# Antibody substitutions against a Sphingomonas NTF2 family protein

The target is a nuclear transport factor 2 family protein from Sphingomonas: MQAFWTRFRRAALKGDSTAIRALSAPVVLQHGTRDDVPVIRLPAARVPGVLAQIMSQPDGVDPAGRPHRILLEATPVPQRDHAQPADHFRFGNLVFARGKAGWRLTELYDEG

The starting antibody Fv, numbered sequentially along each chain, is: VH: EVQLLESGGGLVQPGGSLRLSCAASGFTFSTYSDMWVRQAPGKGLEWVSSIDGISGSTFYADTVKGRFTISRDNSKNTLYLQMNSLRAEDTAVYYCARLDRFGLKDRDYWGQGTLVTVSS VL: QSALTQPASVSGSPGQSITISCTGTSSDVGSSYYVSWYQQHPGKAPKLMIYDVSKRASGVSNRFSGSKSGNTASLTISGLQAEDEADYYCSSYDSSDNYVFGTGTKVTVL

Structure prediction before any mutation:
């Protein structure tokens, strides 16, 4: 997990599209936080653009309203919430899962 | 529109069995957690059991372990609660609920409840 | 497994602000962002008001706000109105992934 997080954090903070694609599942589910918004099956090639949008957005929980980019900068060590499903990790509006090929970004939640 | 509808409640004697159903309609995501929550007359909410939509793992309150079994039939989009060895303390309105497993959706879904009465 | 502790009742006059506490442990509220608040009127199913500690559920007034500090979550209702009179429950997950509700708080509008 830590090795994946280090690569993902660096790629996301730099906006490195090639690295982001490589660290994403082939298809990433893009959700709205509203349940009536259709889920989009996002090919990995489209992930860097959507991720950049989320990086500029707050997570809705931080009292200072800091965007995900700032929260990601502040989090060099991943902290897993015990209530998260096995082999899954959530950071703000991002969800990661461990499959046979290792950890990948698998889901995004766009708060609109 | 997602809707949940419980059925199968009723009057049963102590030691009896009952099977509750919760039919879901509308769009369903595999990232949901489905659960049964009960409320005895005049009392608060009590979680009974959950099934994780991602892993299929099941969880039970200590008060029902060994007596109740949660299951799900994905082909019918229906959640079940098999209740055996029923006791007077199991008397309650039973709700089914569907929650986002990652806690990132701005709504969840609850049925209207079905009454289970365990009485001699 | 133990219910999260809430005051049995809280009251306020119309237009005032009230706060409902929800005290758990370091193993549930203290270590998880899966903290929610539900409103329940008599004879109705619970309605989600707050999720993810502080996010408002769909259609919920900005008079409702949530927060947590340490092992305690809080729901604040500002501008108290008659329709806010209901029972309120917090919820979280414990360290064994069991869901847990608070003991419930009856809110009375004077």
């Amino acid at each position: 997990m830590q090795a994946f997080w280090t690569r993902f954090r660096r790629a996301a903070l730099k906006g490195d599209s090639t690295a982001i694609r490589a660290l994403s599942a082939p298809v990433v589910l893009q959700h709205g936080t509203r349940d009536d918004v259709p889920v989009i099956r996002l090919p990995a090639a489209r992930v860097p653009g959507v991720l950049a949008q989320i990086m500029s957005q707050p997570d809705g929980v931080d009292p200072a309203g800091r965007p995900h980019r700032i929260l990601l900068e502040a989090t060099p060590v991943p902290q897993r919430d015990h209530a998260q499903p096995a082999d899954h990790f959530r950071f703000g509006n991002l969800v990661f899962a461990r499959g046979k090929a290792g950890w990948r970004l698998t889901e995004l939640y766009d708060e609109g | 529109e997602v809707q949940l509808l419980e059925s199968g409640g009723g009057l049963v004697q102590p030691g009896g069995s009952l099977r509750l159903s919760c039919a879901a309609s509308g769009f369903t995501f595999s990232t949901y957690s489905d659960m049964w929550v009960r409320q005895a007359p005049g009392k608060g909410l009590e979680w009974v059991s959950s099934i994780d939509g991602i892993s299929g793992s099941t969880f039970y309150a200590d008060t029902v372990k060994g007596r109740f079994t949660i299951s799900r039939d994905n082909s019918k989009n229906t959640l079940y609660l098999q209740m055996n060895s029923l006791r007077a303390e199991d008397t309650a309105v039973y709700y089914c609920a569907r929650l986002d497993r990652f806690g990132l959706k701005d709504r969840d879904y609850w049925g209207q409840g079905t009454l289970v009465t365990v009485s001699s | 497994q133990s219910a999260l502790t809430q005051p049995a009742s809280v009251s306020g006059s119309p237009g005032q602000s009230i706060t409902i506490s929800c005290t758990g442990t370091s193993s549930d509220v203290g270590s998880s962002y899966y903290v929610s608040w539900y409103q329940q009127h008599p004879g109705k199913a619970p309605k989600l008001m707050i999720y993810d500690v502080s996010k408002r559920a769909s259609g919920v007034s900005n008079r409702f706000s949530g927060s947590k500090s340490g092992n305690t979550a809080s729901l604040t209702i500002s501008g108290l109105q008659a329709e806010d009179e209901a029972d309120y429950y917090c919820s979280s997950y414990d360290s064994s992934d069991n869901y847990v509700f608070g003991t419930g708080t009856k809110v009375t509008v004077l």

All structures and binding effects here are model predictions, and experiments might show otherwise.

## Round 1

VH Thr28 makes no steady contact, while VL Tyr33 rests against target Val61 and hydrogen-bonds through its backbone to Asp81. Do VH Thr28Val and VL Tyr33Phe damage the interface relative to the reference, the best design so far?

Yes, predicted binding suffers. Val28 makes no steady contact either. Phe33 keeps the backbone bond but packs against Asp81 instead of Val61, which may explain the loss.

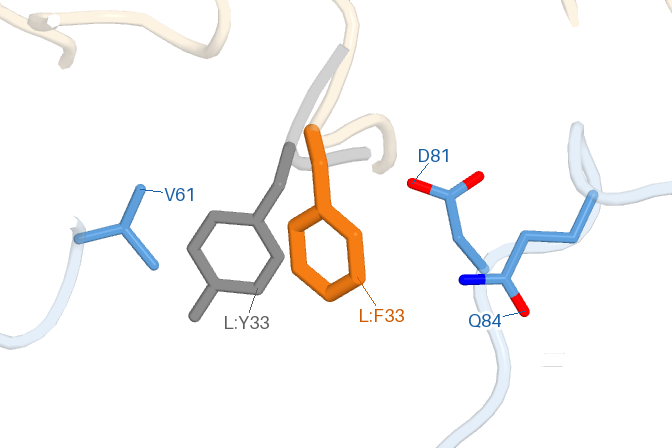
VL Tyr33Phe near target Val61, Asp81 and Gln84, with the old side chain gray, the new one orange and the target blue. Here and below, any dashes link polar atoms that lie close in one sampled model; the text counts only contacts that most of the models share.

## Round 2

VH Asp106 pairs backbones with target Thr33 and lies against Arg34; VL Ser95 grazes His82. Do VH Asp106Gly and VL Ser95Asp push affinity up or down?

Sharply down, by prediction. No reliable binding pose emerges, perhaps because flexible glycine loosens the backbone pairing.

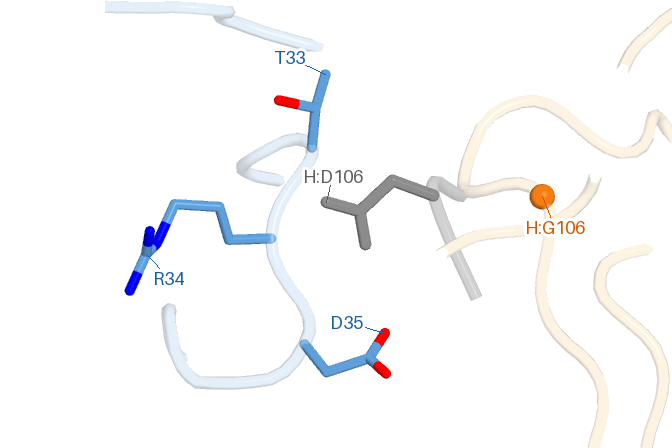
VH Asp106Gly near target Thr33, Arg34 and Asp35.

## Round 3

VH Phe102 packs against target Pro85, His88 and Val95. VL Tyr34 covers target Asp81, Ala83 and Gln84, and VL Lys55 contacts Asp59, Gly60 and Glu111. Is combining VH Phe102Leu and Asp106Val with VL Tyr34Pro and Lys55Asn affinity-enhancing, affinity-reducing or neutral?

Strongly affinity-reducing in the model, with no dependable pose. Four contact residues change together, so none can be singled out.

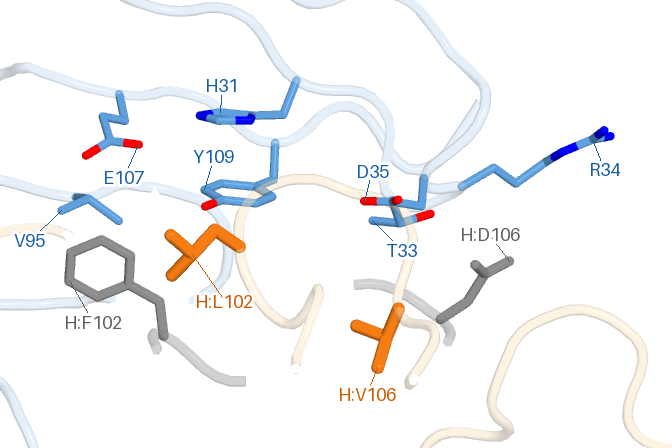
VH Phe102Leu and Asp106Val, overlaid on the reference pose, near target Thr33, Arg34 and Val95.

## Round 4

VH Arg101 hydrogen-bonds to target Ala83's backbone and leans on Pro85; VL Asp94's backbone bonds to His82. Do VH Arg101Thr and VL Asp94His harm the interface?

Yes, binding likely suffers greatly. The complex becomes uncertain, possibly because threonine lacks arginine's reach.

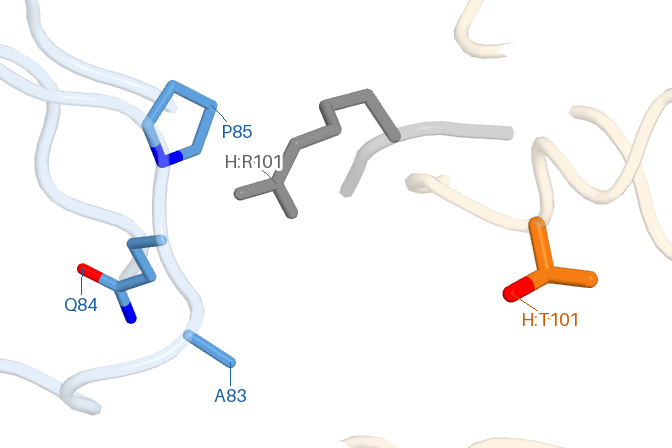
VH Arg101Thr, overlaid on the reference pose, near target Ala83, Gln84 and Pro85.

## Round 5

VH Tyr32 hydrogen-bonds to target Asp35, and VH Asp100 brushes target Tyr109. Which way does affinity move with VH Tyr32Met and Asp100Glu plus VL Tyr34Trp and Ser95Ile?

Far down, the model suggests, and placement is unreliable. Bulky tryptophan might crowd the target loop around Ala83, but its effect is not isolated.

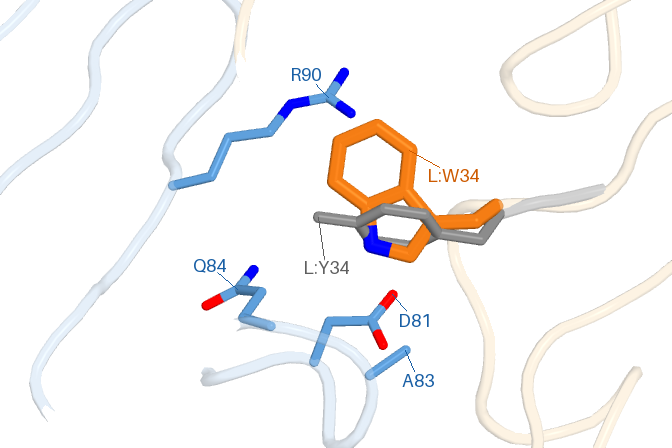
VL Tyr34Trp, overlaid on the reference pose, near target Asp81, Ala83 and Gln84.

## Round 6

VL Ser27's backbone bonds to target His82, which VL Asp28 skims; framework VL Tyr51 has no steady contact. How would you classify VH Asp100Asn with VL Ser27Phe, Asp28Phe and Tyr51His?

As markedly affinity-reducing, by prediction. No trustworthy pose remains; two adjacent phenylalanines could distort CDR-L1.

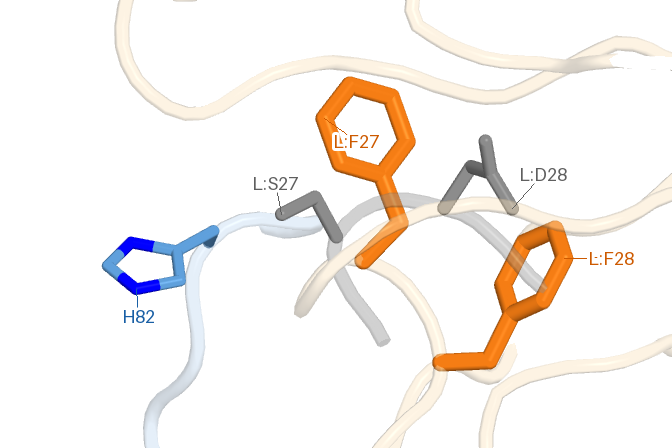
VL Ser27Phe and Asp28Phe near target His82.

## Round 7

VH Arg101 and Phe102 both meet target Pro85, while VL Tyr93 sits against Ala83. Do VH Arg101Val and Phe102Met with VL Tyr93Phe and Ser95Asn damage the interface?

Yes, predicted binding suffers badly, and the pose is doubtful. Losing arginine's hydrogen-bond donors and the neighbouring ring may be responsible.

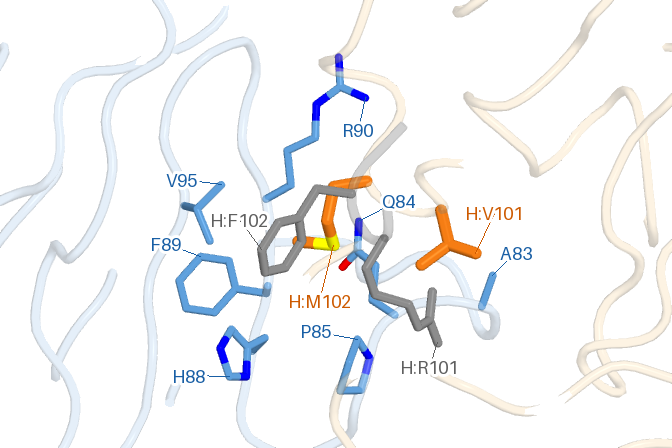
VH Arg101Val and Phe102Met near target Ala83, Pro85, His88 and Val95.

## Round 8

VH Phe102 and VL Tyr33 touch target Val95 and Val61, respectively. Do VH Phe102Arg and VL Tyr33Arg raise or lower affinity?

They are expected to lower it steeply, leaving no convincing pose. Charged side chains probably suit these nonpolar contacts poorly.

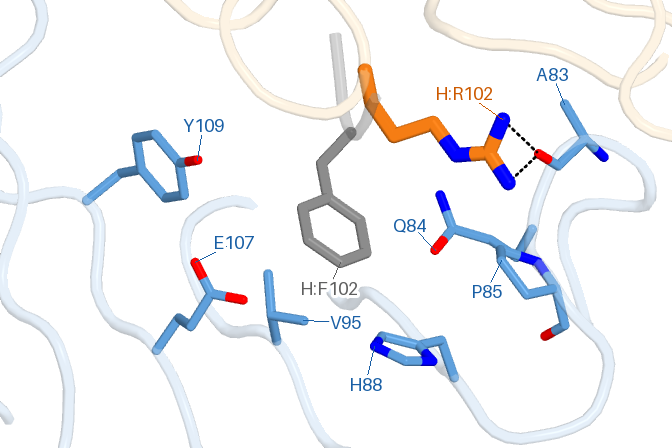
VH Phe102Arg near target Pro85, His88 and Val95.

## Round 9

VH Ile54 grazes target Pro85 and His88, and VL Ser32 hydrogen-bonds to Asp81. VL Asp52 touches target Val61 and forms a salt bridge with Arg90. Are VH Ile54Val and Arg101Ser with VL Ser32Arg and Asp52Tyr enhancing, reducing or neutral?

Affinity-reducing, as modelled. Val54 packs against target His88, Arg32 forms a salt bridge with Asp81, and Tyr52 hydrogen-bonds to Arg90. However, the Arg90 salt bridge disappears, Ser101 loses the Ala83 bond, and VL Ser27 and Tyr33 lose their backbone bonds. These losses apparently outweigh the gains.

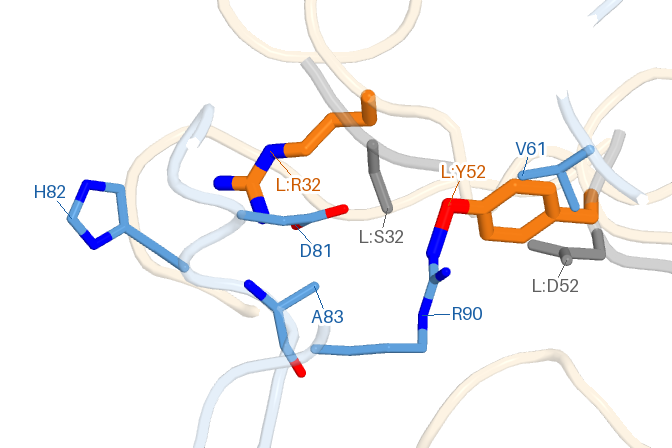
VL Asp52Tyr and Ser32Arg near target Val61, Asp81, His82 and Arg90.

## Round 10

VH Phe102 lies against target His88 and Val95, and VL Tyr34 against Asp81, Ala83 and Gln84. Do VH Phe102Tyr and VL Tyr34Leu hurt the interface?

Yes, binding likely suffers severely, with no credible pose. Either the added hydroxyl or the lost ring could be responsible.

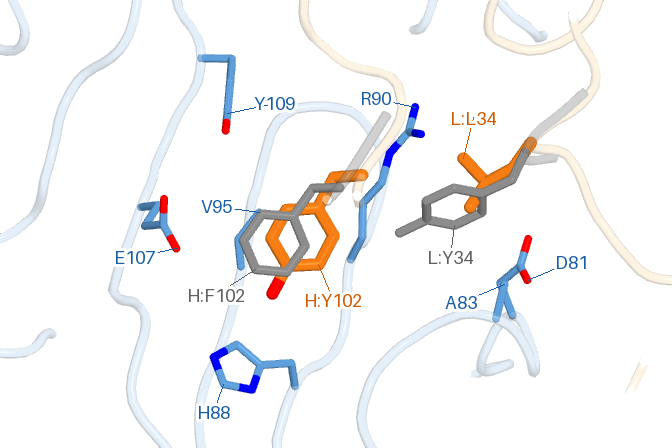
VH Phe102Tyr and VL Tyr34Leu near target Asp81, Ala83, His88 and Val95.

## Round 11

VH Asp106 adjoins target Thr33 and Arg34, while VH Tyr109 packs against and hydrogen-bonds to Asp35. Do VH Asp106Tyr and Tyr109Asn send affinity up or down?

Well down, by prediction. The arrangement is uncertain, plausibly because both disturb the hold on this target loop.

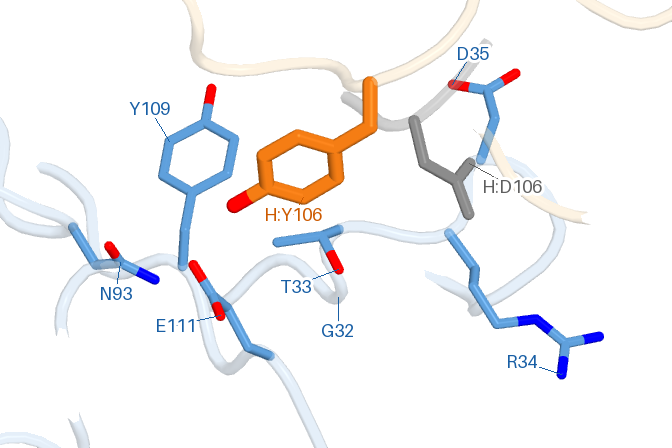
VH Asp106Tyr, overlaid on the reference pose, near target Thr33, Arg34 and Asp35.

## Round 12

VL Asp97 lightly touches target His82 and Ala83, and VH Phe102 packs against Pro85, His88 and Val95. How would you classify VH Phe102Gln with VL Asp97Asn?

As affinity-reducing in the model, again without a reliable pose. Polar glutamine is probably a poor replacement for the ring.

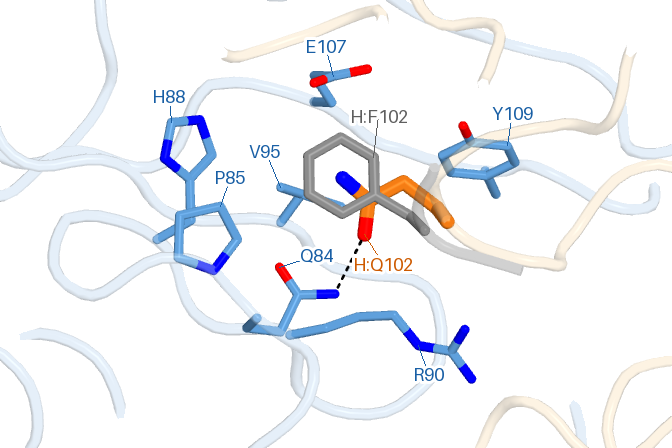
VH Phe102Gln near target Pro85, His88 and Val95.

## Round 13

VL Tyr34 spans target Asp81, Ala83 and Gln84, with VL Asp97 at the contact's edge. Do VL Tyr34Leu and Asp97Glu damage the interface?

No, they likely benefit binding, and this becomes the reference. Leu34 packs only against target Ala83, and Glu97 skims residues 83–86. VL Ser27 and Asp94 lose their bonds to His82, so the contacts do not explain the gain. Leucine's presence here makes VH Phe102Tyr the likelier problem in round 10.

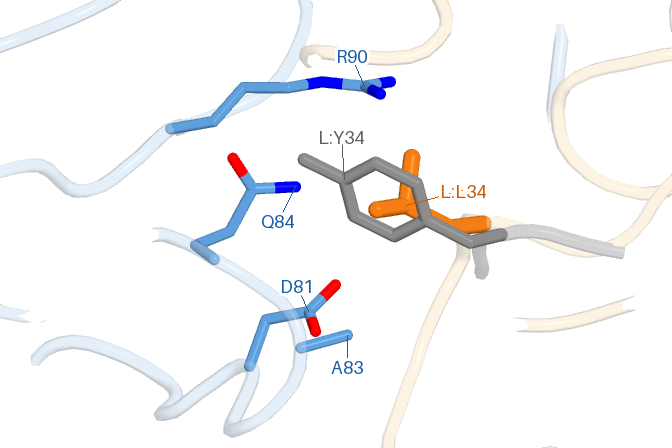
VL Tyr34Leu near target Asp81, Ala83 and Gln84.

## Round 14

VH Leu104 nestles against target Arg90, Asn93 and Tyr109; VL Ser31 now only brushes Asp81 and His82. Do VH Leu104Ala and VL Ser31Thr move affinity up or down?

Steeply down, it is predicted, with no dependable pose. Alanine probably leaves leucine's space unfilled.

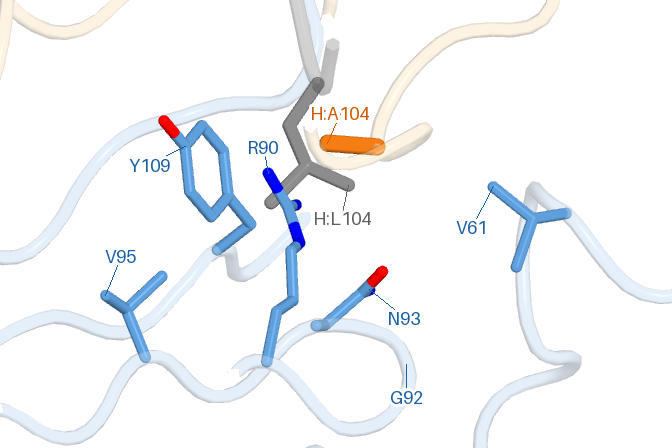
VH Leu104Ala near target Arg90, Asn93 and Tyr109.

## Round 15

VH Lys105 bonds to target Gly32's backbone and contacts His31, Thr33, Asp35 and Tyr109, the last also grazed by VH Asp100. Are VH Asp100Lys and Lys105Val enhancing, reducing or neutral?

Strongly affinity-reducing, as computed, and placement is doubtful. Valine lacks lysine's length and amino group, though the charge reversal may also matter.

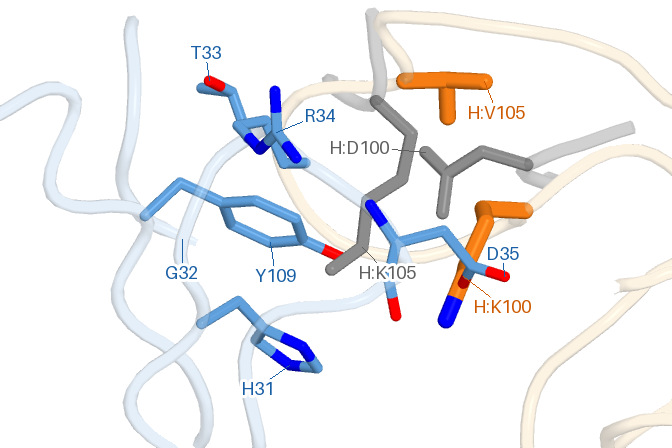
VH Lys105Val and Asp100Lys, overlaid on the reference pose, near target Gly32, Asp35 and Tyr109.

## Round 16

VH Tyr32, VL Tyr51 and VL Ser95 just reach target Asp35, Thr33 and His82, respectively, while VL Tyr93 packs against Ala83. Does VH Tyr32Ser with VL Tyr51Gln, Tyr93Phe and Ser95Gln harm the interface?

No, predicted binding improves greatly, making this the reference. Ser32 and Gln51 make no steady contact. Phe93 keeps target Ala83 and adds a backbone bond to His82, against which Gln95 packs. VH Arg98 gains a salt bridge with target Asp35 and VH Arg101 a bond to Gln84's backbone, while VL Lys55 loses Asp59 and Gly60. The Fv may settle more snugly, but no single substitution can be credited.

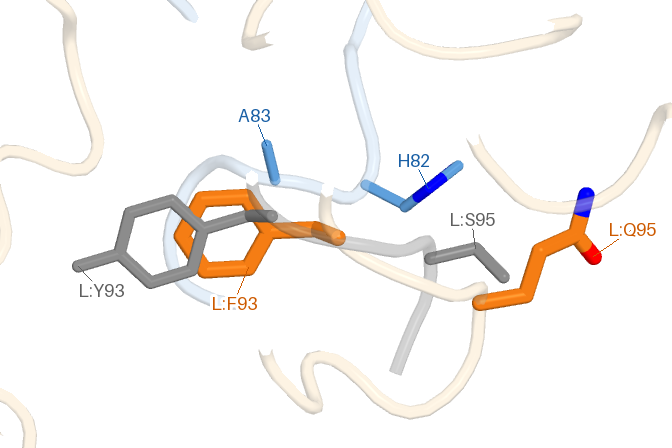
VL Tyr93Phe and Ser95Gln near target His82 and Ala83.

## Round 17

VL Leu34 and Phe93 meet target Ala83, VL Phe93 and Gln95 engage His82, and VL Glu97 skims the same loop. Do VL Leu34Tyr, Phe93Tyr, Gln95Ser and Glu97Asp push affinity up or down?

Far down, by prediction, with no reliable pose. Only VH Ser32 and VL Gln51 still differ from the start, so that pair seems to need support from at least some of the reverted residues.

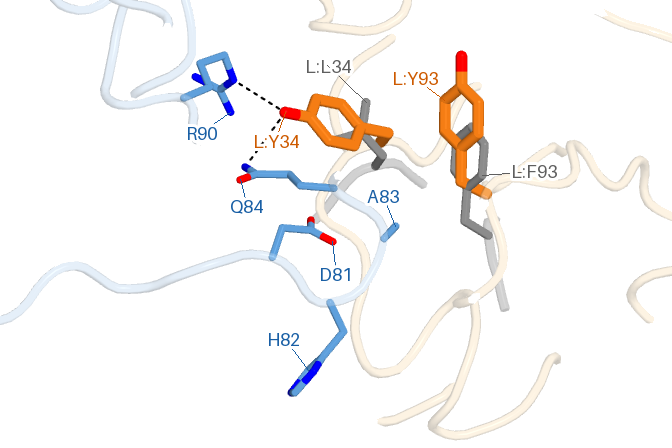
VL Leu34Tyr and Phe93Tyr near target Asp81, His82, Ala83 and Gln84.

## What the target wants

The best design comes from round 16 and is predicted to bind far better than the start. It carries VH Tyr32Ser and VL Tyr34Leu, Tyr51Gln, Tyr93Phe, Ser95Gln and Asp97Glu: VH: EVQLLESGGGLVQPGGSLRLSCAASGFTFSTSSDMWVRQAPGKGLEWVSSIDGISGSTFYADTVKGRFTISRDNSKNTLYLQMNSLRAEDTAVYYCARLDRFGLKDRDYWGQGTLVTVSS VL: QSALTQPASVSGSPGQSITISCTGTSSDVGSSYLVSWYQQHPGKAPKLMIQDVSKRASGVSNRFSGSKSGNTASLTISGLQAEDEADYYCSSFDQSENYVFGTGTKVTVL

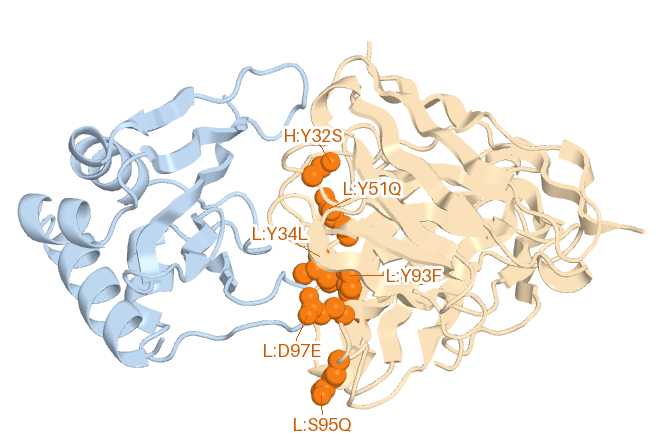
The final complex, with the target pale blue, the binder pale orange and changed side chains as orange spheres.

The predictions favor preserving CDR-H3. VH Phe102 supplies a nonpolar ring against target Pro85, His88 and Val95, and VH Leu104 supplies aliphatic bulk against Arg90, Asn93 and Tyr109. Long, basic VH Arg101 and Lys105 donate hydrogen bonds to the target backbone, while VH Arg98 and Lys105 offset target Asp35. VH Asp106 pairs backbones with target Thr33, and aromatic VH Tyr109 covers Asp35.

In VL, the favored combination places nonpolar Leu34 and Phe93 against target Ala83, polar Gln95 against His82, small Ser32 at Asp81, and acidic Asp52 opposite Arg90.

The predictions argue against replacing VH Phe102, shortening VH Arg101, Leu104 or Lys105, or changing VH Asp106. Every round alters several residues, so these preferences remain inferences about combinations.